Mutating a nanobody against the PLAT domain of phospholipase C

The starting design was a nanobody that sat across the strands of the PLAT domain of Paraclostridium bifermentans phospholipase C, making contact mainly through CDR2 and CDR3. All structures and changes in binding described here came from computation, not experiment.

Target sequence: NEFNIVLKTADNKYAGTDDNVYFGFETNEGKKFEWKLDNAGNDFERNQVDNYILKTKDGEEVDINNISNYWIRKERLTSISDDWELSNFKLIANGKVIQQQDVNKVFTGNETYYINK

Starting nanobody: EVQLVESGGGLVQPGGSLRLSCAASGFTLEPGDNIHWVRRAPGKGEELVARIFILNANTYYADSVKGRFTISADISKNTAYLQMNSLRVEDTAVYYCARSGGPSGIFDGKRYFDHWGQGTLVTVSS

Predicted structure:
Amino acid sequence: NEFNIVLKTADNKYAGTDDNVYFGFETNEGKKFEWKLDNAGNDFERNQVDNYILKTKDGEEVDINNISNYWIRKERLTSISDDWELSNFKLIANGKVIQQQDVNKVFTGNETYYINK
Amino acid sequence: EVQLVESGGGLVQPGGSLRLSCAASGFTLEPGDNIHWVRRAPGKGEELVARIFILNANTYYADSVKGRFTISADISKNTAYLQMNSLRVEDTAVYYCARSGGPSGIFDGKRYFDHWGQGTLVTVSS
Repeated sequence: NEFNIVLKTADNKYAGTDDNVYFGFETNEGKKFEWKLDNAGNDFERNQVDNYILKTKDGEEVDINNISNYWIRKERLTSISDDWELSNFKLIANGKVIQQQDVNKVFTGNETYYINK
Repeated sequence: EVQLVESGGGLVQPGGSLRLSCAASGFTLEPGDNIHWVRRAPGKGEELVARIFILNANTYYADSVKGRFTISADISKNTAYLQMNSLRVEDTAVYYCARSGGPSGIFDGKRYFDHWGQGTLVTVSS
């Protein structure tokens, strides 16, 4: 399978981050998938929209109706948090928006935001 | 250390009910955790029976138990439950609870379950 996740960093002072950001999901049977969101160039800059193409390993097929929950996870690169303010996201599968949300959340330290289906 | 302890198994007649408990010790159930009930009957493989996502109490049930079994969690008691109603002989099995934790440090070596209980035997027989 192939997914796209599109994230907008807020247009606020200090909203961007150099910390690591991940997107993941798990199935109703507890199988877990996670990707580090890392494009060439600077990711997660103030007021920036970032788009990531995510592919399952070995072409593994995942039924989107069998996904239990999704998450966005920030992880400190150093012992000091580079806080990140996420405005919104979209998740796209098979050319269709399957989930989107205005989040408006500041991620501090190591933090996971869960997205209900 | 980190333990899950099942209890509540026993002998029950067909049509009867049992309530299984899964008490967590050495850790606190977190919003990102899932608790699963898995059963193993003699001569059969593992069957995933039910799952609860602690954050929002979303549930999943195997077709074989849908409408008869209810999974729940009480965070204040650090415990998950499986209410089993309308029990049938084919529900006879050792029942295990298992934790699938949130995304914290295991992403390159995915595990379906990171902790298991010892199991509790349920026998449905007249």

Numbering runs sequentially along each chain and follows no antibody scheme. The nanobody's Phe53, Leu55 and Pro103 gathered around target Tyr114, while its His36, Leu48, Arg51, Tyr60 and Tyr112 met the target's turn from Asn28 to Gly30. Hydrogen bonds ran from nanobody Asn34 to target Glu26, from Asn56 to target Asn116, and from Ser100 and Gly101 to target Lys32. Each mutant was built on and compared with the template, meaning the best design so far.

The first mutant had histidine in place of Tyr112, a CDR3 residue that lay against target Glu29 and Gly30. The mutation was predicted to be neutral and was not kept. The smaller ring only grazed Gly30, but gains elsewhere, including a salt bridge from nanobody Arg51 to target Glu26, may have compensated.

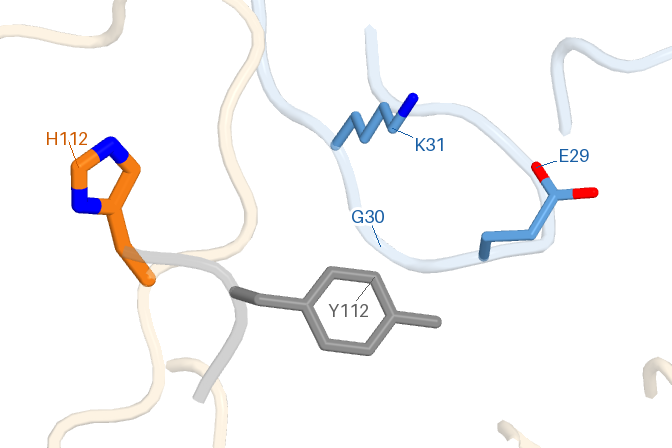
Histidine (orange) in place of Tyr112 (gray), with target Glu29, Gly30 and Lys31 in blue. Dashes in these pictures mark polar contacts in a single prediction; the text counts only contacts that most of the models share.

Next came aspartate in place of Phe107, whose ring rested on target Glu34. This too was predicted to be neutral, leaving the template unchanged. The aspartate formed a salt bridge with target Lys57, apparently an even trade for the ring's packing.

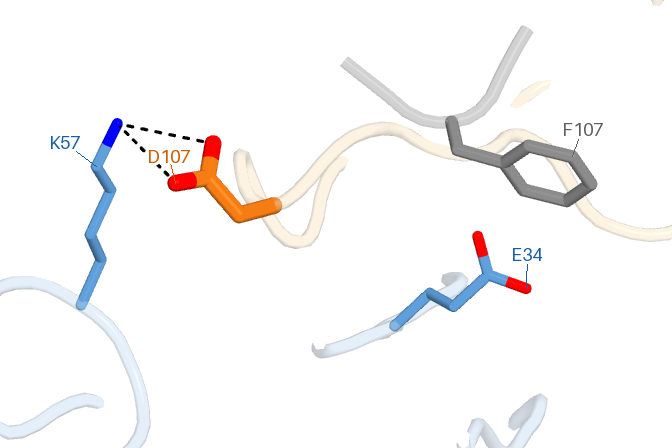
Aspartate in place of Phe107, with target Glu34 and Lys57 and the old nanobody superimposed on the new pose.

Aspartate was then tried in place of Lys110, which brushed target Lys32 from CDR3. The charge reversal was predicted to be neutral and was set aside. Asp110 made a main-chain hydrogen bond with the backbone of target Lys32, a contact that needs no particular charge, while nanobody Asn56 lost its bond to target Asn116.

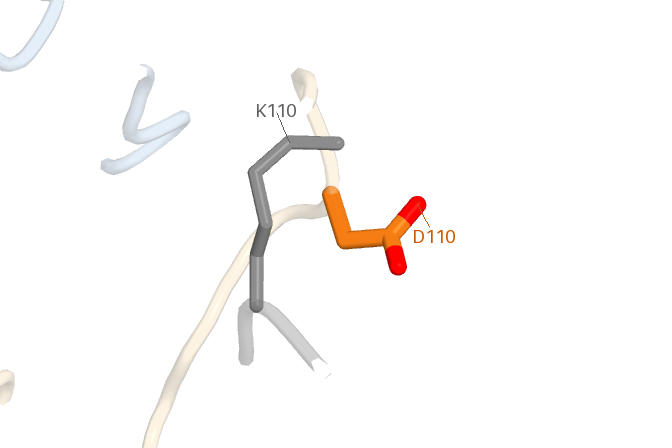
Aspartate in place of Lys110, with the old nanobody superimposed on the new pose.

Another mutant put asparagine in place of Phe107, removing the ring from target Glu34. The predicted effect was neutral, and the template stood. Asn107 lay against target Trp35 and hydrogen-bonded to the backbone of target Lys55, seemingly exchanging one modest foothold for another.

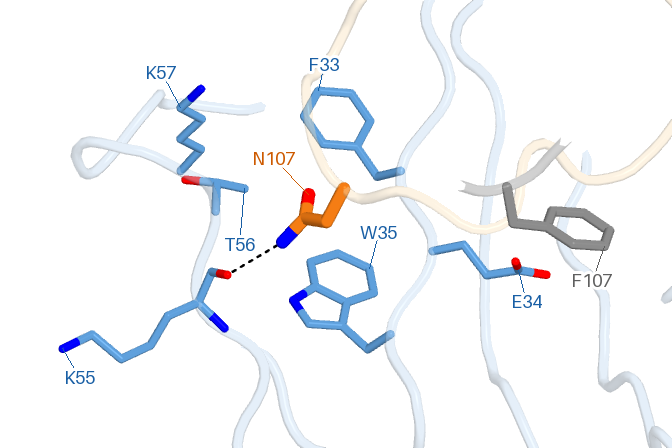
Asparagine in place of Phe107, with target Glu34, Trp35 and Lys55 and the old nanobody overlaid on the new pose.

In CDR1, tyrosine went in place of Asn34, the hydrogen-bonding partner of target Glu26. This was predicted to be strongly deleterious and was discarded. The mutant could not be placed reliably on the target, so one can only infer that the ring was too bulky for this polar site.

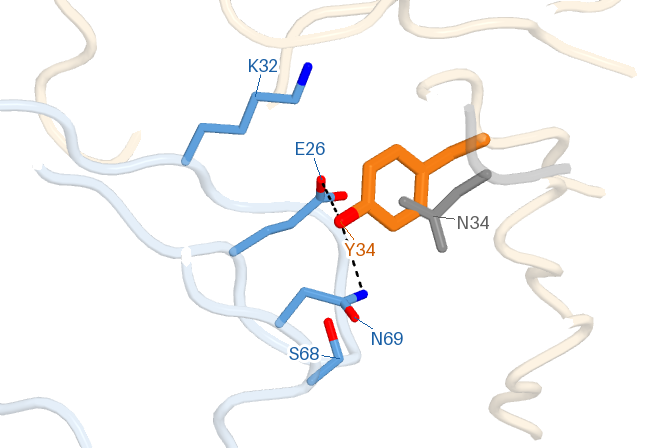
Tyrosine in place of Asn34, with target Glu26, Lys32, Ser68 and Asn69.

Lysine was put in place of Gly102, a CDR3 residue in faint contact with target Lys32 and Tyr114. Predicted to be neutral, it was not retained. The lysine touched the same residues just as lightly, suggesting room for a side chain but little for this one to grip.

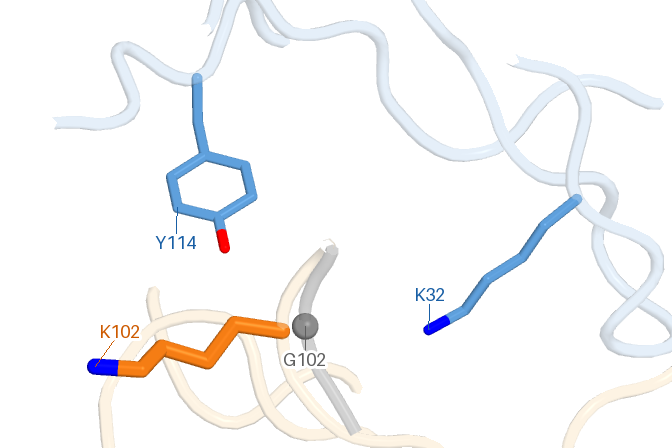
Lysine in place of Gly102, with target Lys32 and Tyr114.

In CDR2, serine went in place of Arg51, which leaned on target Asn28 and hydrogen-bonded to it. The prediction was neutral, so arginine stayed. Serine bonded to the backbone of that asparagine, and nearby hydrogen bonds rearranged, perhaps making up for the lost bulk.

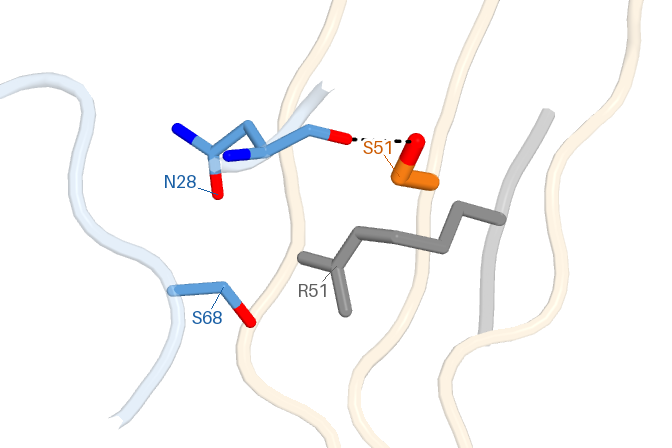
Serine in place of Arg51, with target Asn28 and Ser68.

The next mutant had tyrosine in place of Phe107, adding a hydroxyl to the ring beside target Glu34. It was predicted to be beneficial and became the template. Tyr107 lay across target Lys32, Phe33, Glu34 and Trp71, and its backbone hydrogen-bonded to that of Glu34. No hydrogen bond to the target was evident for the hydroxyl itself. The more polar ring probably settled better on this mixed charged and aromatic surface, letting the loop pair with the strand.

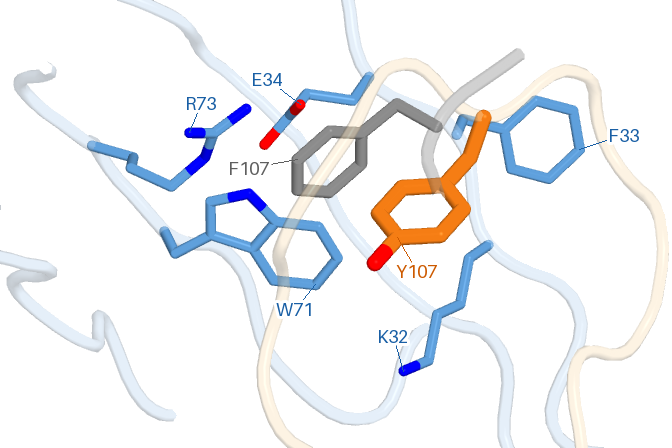
Tyrosine in place of Phe107, with target Lys32, Phe33, Glu34, Trp71 and Arg73.

Proline was then tried in place of Tyr107, which spanned that target strand and Trp71. The mutation was predicted to be deleterious, and tyrosine was kept. Proline retained only packing against target Glu34, without the backbone hydrogen bond. It has neither a broad ring nor an amide hydrogen, and either lack could have contributed.

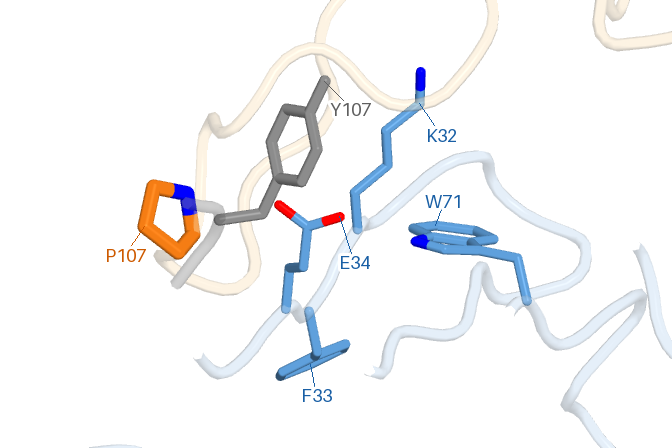
Proline in place of Tyr107, with target Lys32, Phe33, Glu34 and Trp71.

A combined mutant carried phenylalanine in place of Asn56, alanine in place of Gly105, serine in place of Gly109 and aspartate in place of Lys110. Asn56 had bonded to target Asn116, Gly105 had skimmed target Glu34 and Arg73, and the other two had paired with the backbone of target Lys32. Together the mutations were predicted to be neutral, and the template stayed. In a shifted pose, Phe56 nestled against target Asn69, Tyr114, Ile115 and Asn116, and the Ala105 backbone bonded to target Glu34. Ser109 and Asp110, however, gave up the backbone pairing, so gains and losses may have cancelled.

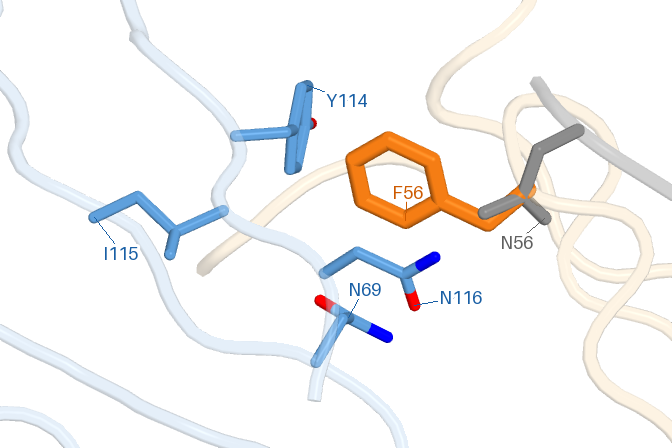
Phenylalanine in place of Asn56, with target Asn69, Tyr114, Ile115 and Asn116.

Another combination put phenylalanine in place of Asn34, glycine in place of Ala57, aspartate in place of Ser104 and phenylalanine in place of Tyr107. Asn34 had bonded to target Glu26, Ala57 had lacked a consistent partner, Ser104 had just reached target Arg73, and Tyr107 had covered the strand around target Glu34. The set was predicted to be strongly deleterious and was dropped. No dependable pose emerged. The ring at position 34 was a plausible culprit, given the earlier tyrosine there, though undoing Tyr107 probably cost something too.

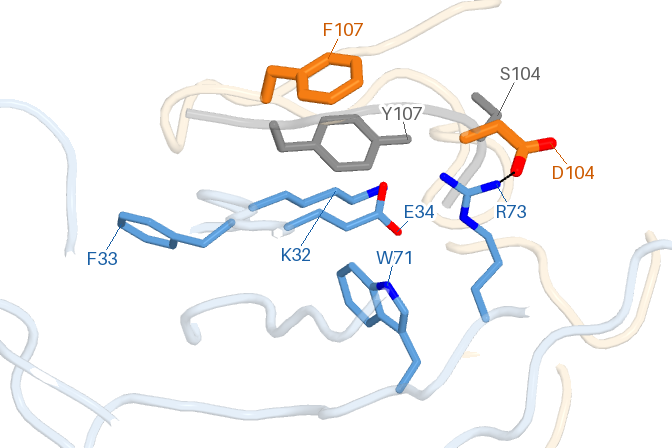
Phenylalanine in place of Tyr107 and aspartate in place of Ser104, with target Lys32, Phe33, Glu34, Trp71 and Arg73.

Tyrosine next went in place of Ile106, which rested against target Tyr22. The predicted effect was beneficial, making this the template, with Tyr107 retained. Tyr106 itself made only glancing contact with target Glu34, which did not explain the gain. Nanobody Asp108 acquired a main-chain bond to the backbone of target Lys32, so the effect may have come through the loop's conformation.

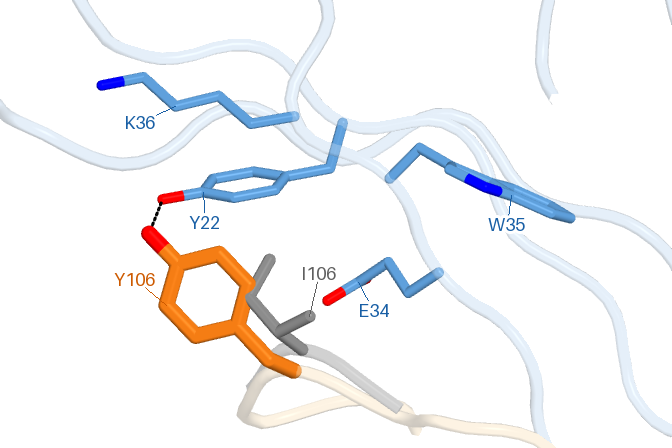
Tyrosine in place of Ile106, with target Tyr22, Glu34, Trp35 and Lys36.

The following mutant had phenylalanine in place of Asn56, isoleucine in place of Tyr106, glutamate in place of Lys110 and tyrosine in place of Arg111. In the template, Asn56 and Tyr106 lightly touched target Asn116 and Glu34 respectively, Lys110 paired with the backbone of target Lys32, and Arg111 lay along target Gly30 and Lys31. This set was predicted to be strongly beneficial and was carried forward whole. Phe56 again covered target Asn69 and Tyr114 through Asn116, Ile106 returned to target Tyr22, Glu110 preserved the backbone pairing, and Tyr111 stretched over target Glu29 through Lys31. Nanobody Arg51 also gained a salt bridge to target Glu26. Adding aromatic packing while keeping the strand pairing probably helped, but no single mutation could be credited.

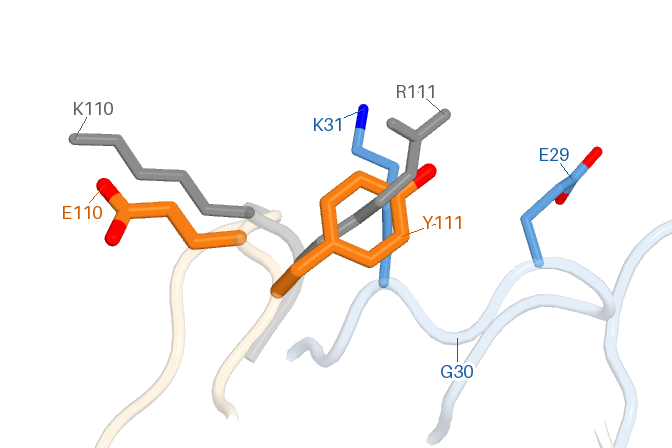
Tyrosine in place of Arg111 and glutamate in place of Lys110, with target Glu29, Gly30 and Lys31.

Then came lysine in place of both Phe56 and Tyr107, tyrosine in place of Asp108 and glutamate in place of Gly109. The two rings had covered the patches around target Tyr114 and Glu34, Asp108 had hovered near target Lys32, Phe33, Lys57 and Glu60, and Gly109 had bonded to the Lys32 backbone. The prediction was strongly deleterious, and the template held. With the pose uncertain, I could only suspect the replacement of packed rings by charges, or the loss of glycine's flexibility.

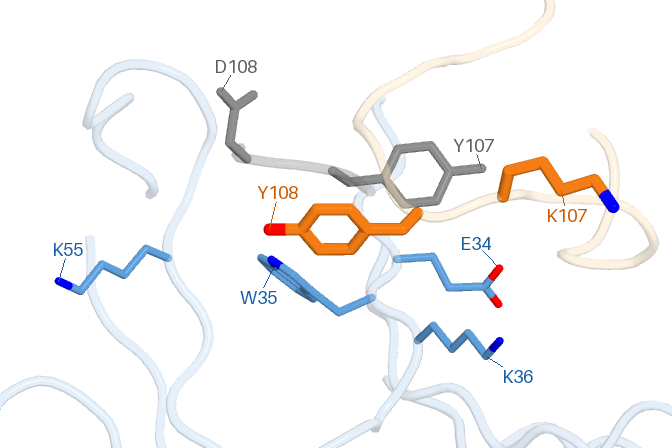
Tyrosine in place of Asp108 and lysine in place of Tyr107, with target Glu34, Trp35, Lys36 and Lys55 and the old nanobody overlaid on the new pose.

A further mutant had serine in place of Phe53, valine in place of Pro103, asparagine in place of Gly105 and glutamate in place of Tyr111. Phe53 had contacted target Asn69 and Tyr114, and Pro103 target Trp71, Arg73, Thr112 and Tyr114. Gly105 had skirted target Glu34 and Arg73, while Tyr111 had covered target Glu29 through Lys31. These mutations were predicted to be strongly deleterious and were not adopted. The complex could not be modelled convincingly. Lost packing around target Tyr114 or repulsion from target Glu29 might have been responsible, but the effects could not be separated.

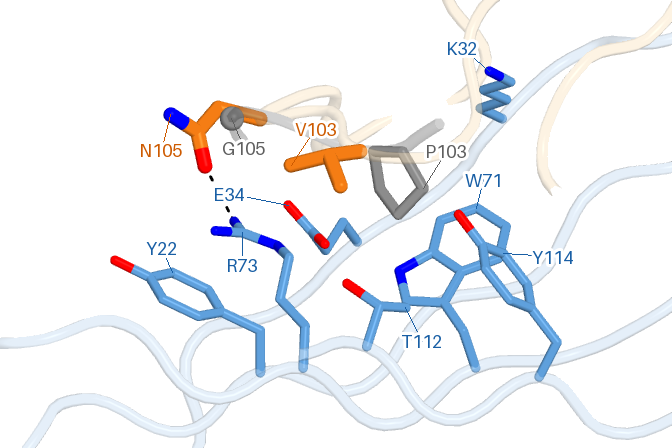
Valine in place of Pro103 and asparagine in place of Gly105, with target Glu34, Trp71, Arg73, Thr112 and Tyr114.

The best design overall differed from the start by Phe56, Tyr107, Glu110 and Tyr111. It was predicted to bind far better, and its interface was modelled with confidence.

Final nanobody: EVQLVESGGGLVQPGGSLRLSCAASGFTLEPGDNIHWVRRAPGKGEELVARIFILFANTYYADSVKGRFTISADISKNTAYLQMNSLRVEDTAVYYCARSGGPSGIYDGEYYFDHWGQGTLVTVSS

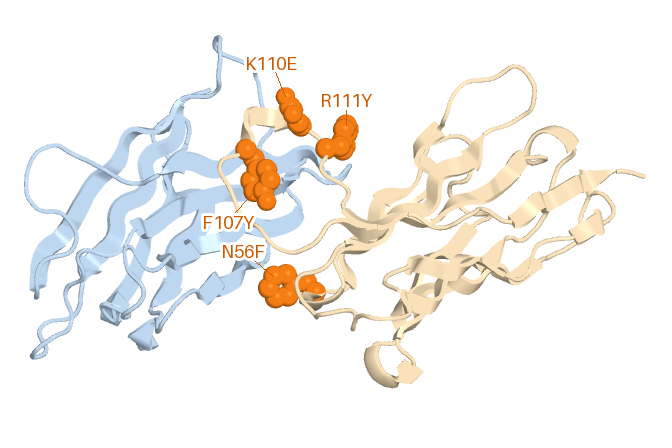
The final complex, with the target in pale blue, the nanobody in pale orange and the side chains that differ from the start as orange spheres.

Against this target, the predictions favored a CDR3 that paired its backbone with the strand from target Lys32 to Glu34, flanked by aromatic packing. On the nanobody, the clearest preference was for tyrosine at 107. Glycine at 109 accompanied the pairing, position 110 maintained it with either charge, and 106 accepted isoleucine or tyrosine, the latter doing better when tested alone. The best design also surrounded target Tyr114 with nonpolar Phe53, Leu55, Phe56 and Pro103 and laid Tyr111 over the target's turn, though none of these was varied singly. The predictions favored keeping small, polar Asn34 opposite target Glu26. They argued against a ring at 34, proline at 107, and combinations that replaced the interface's aromatic residues with small or charged ones.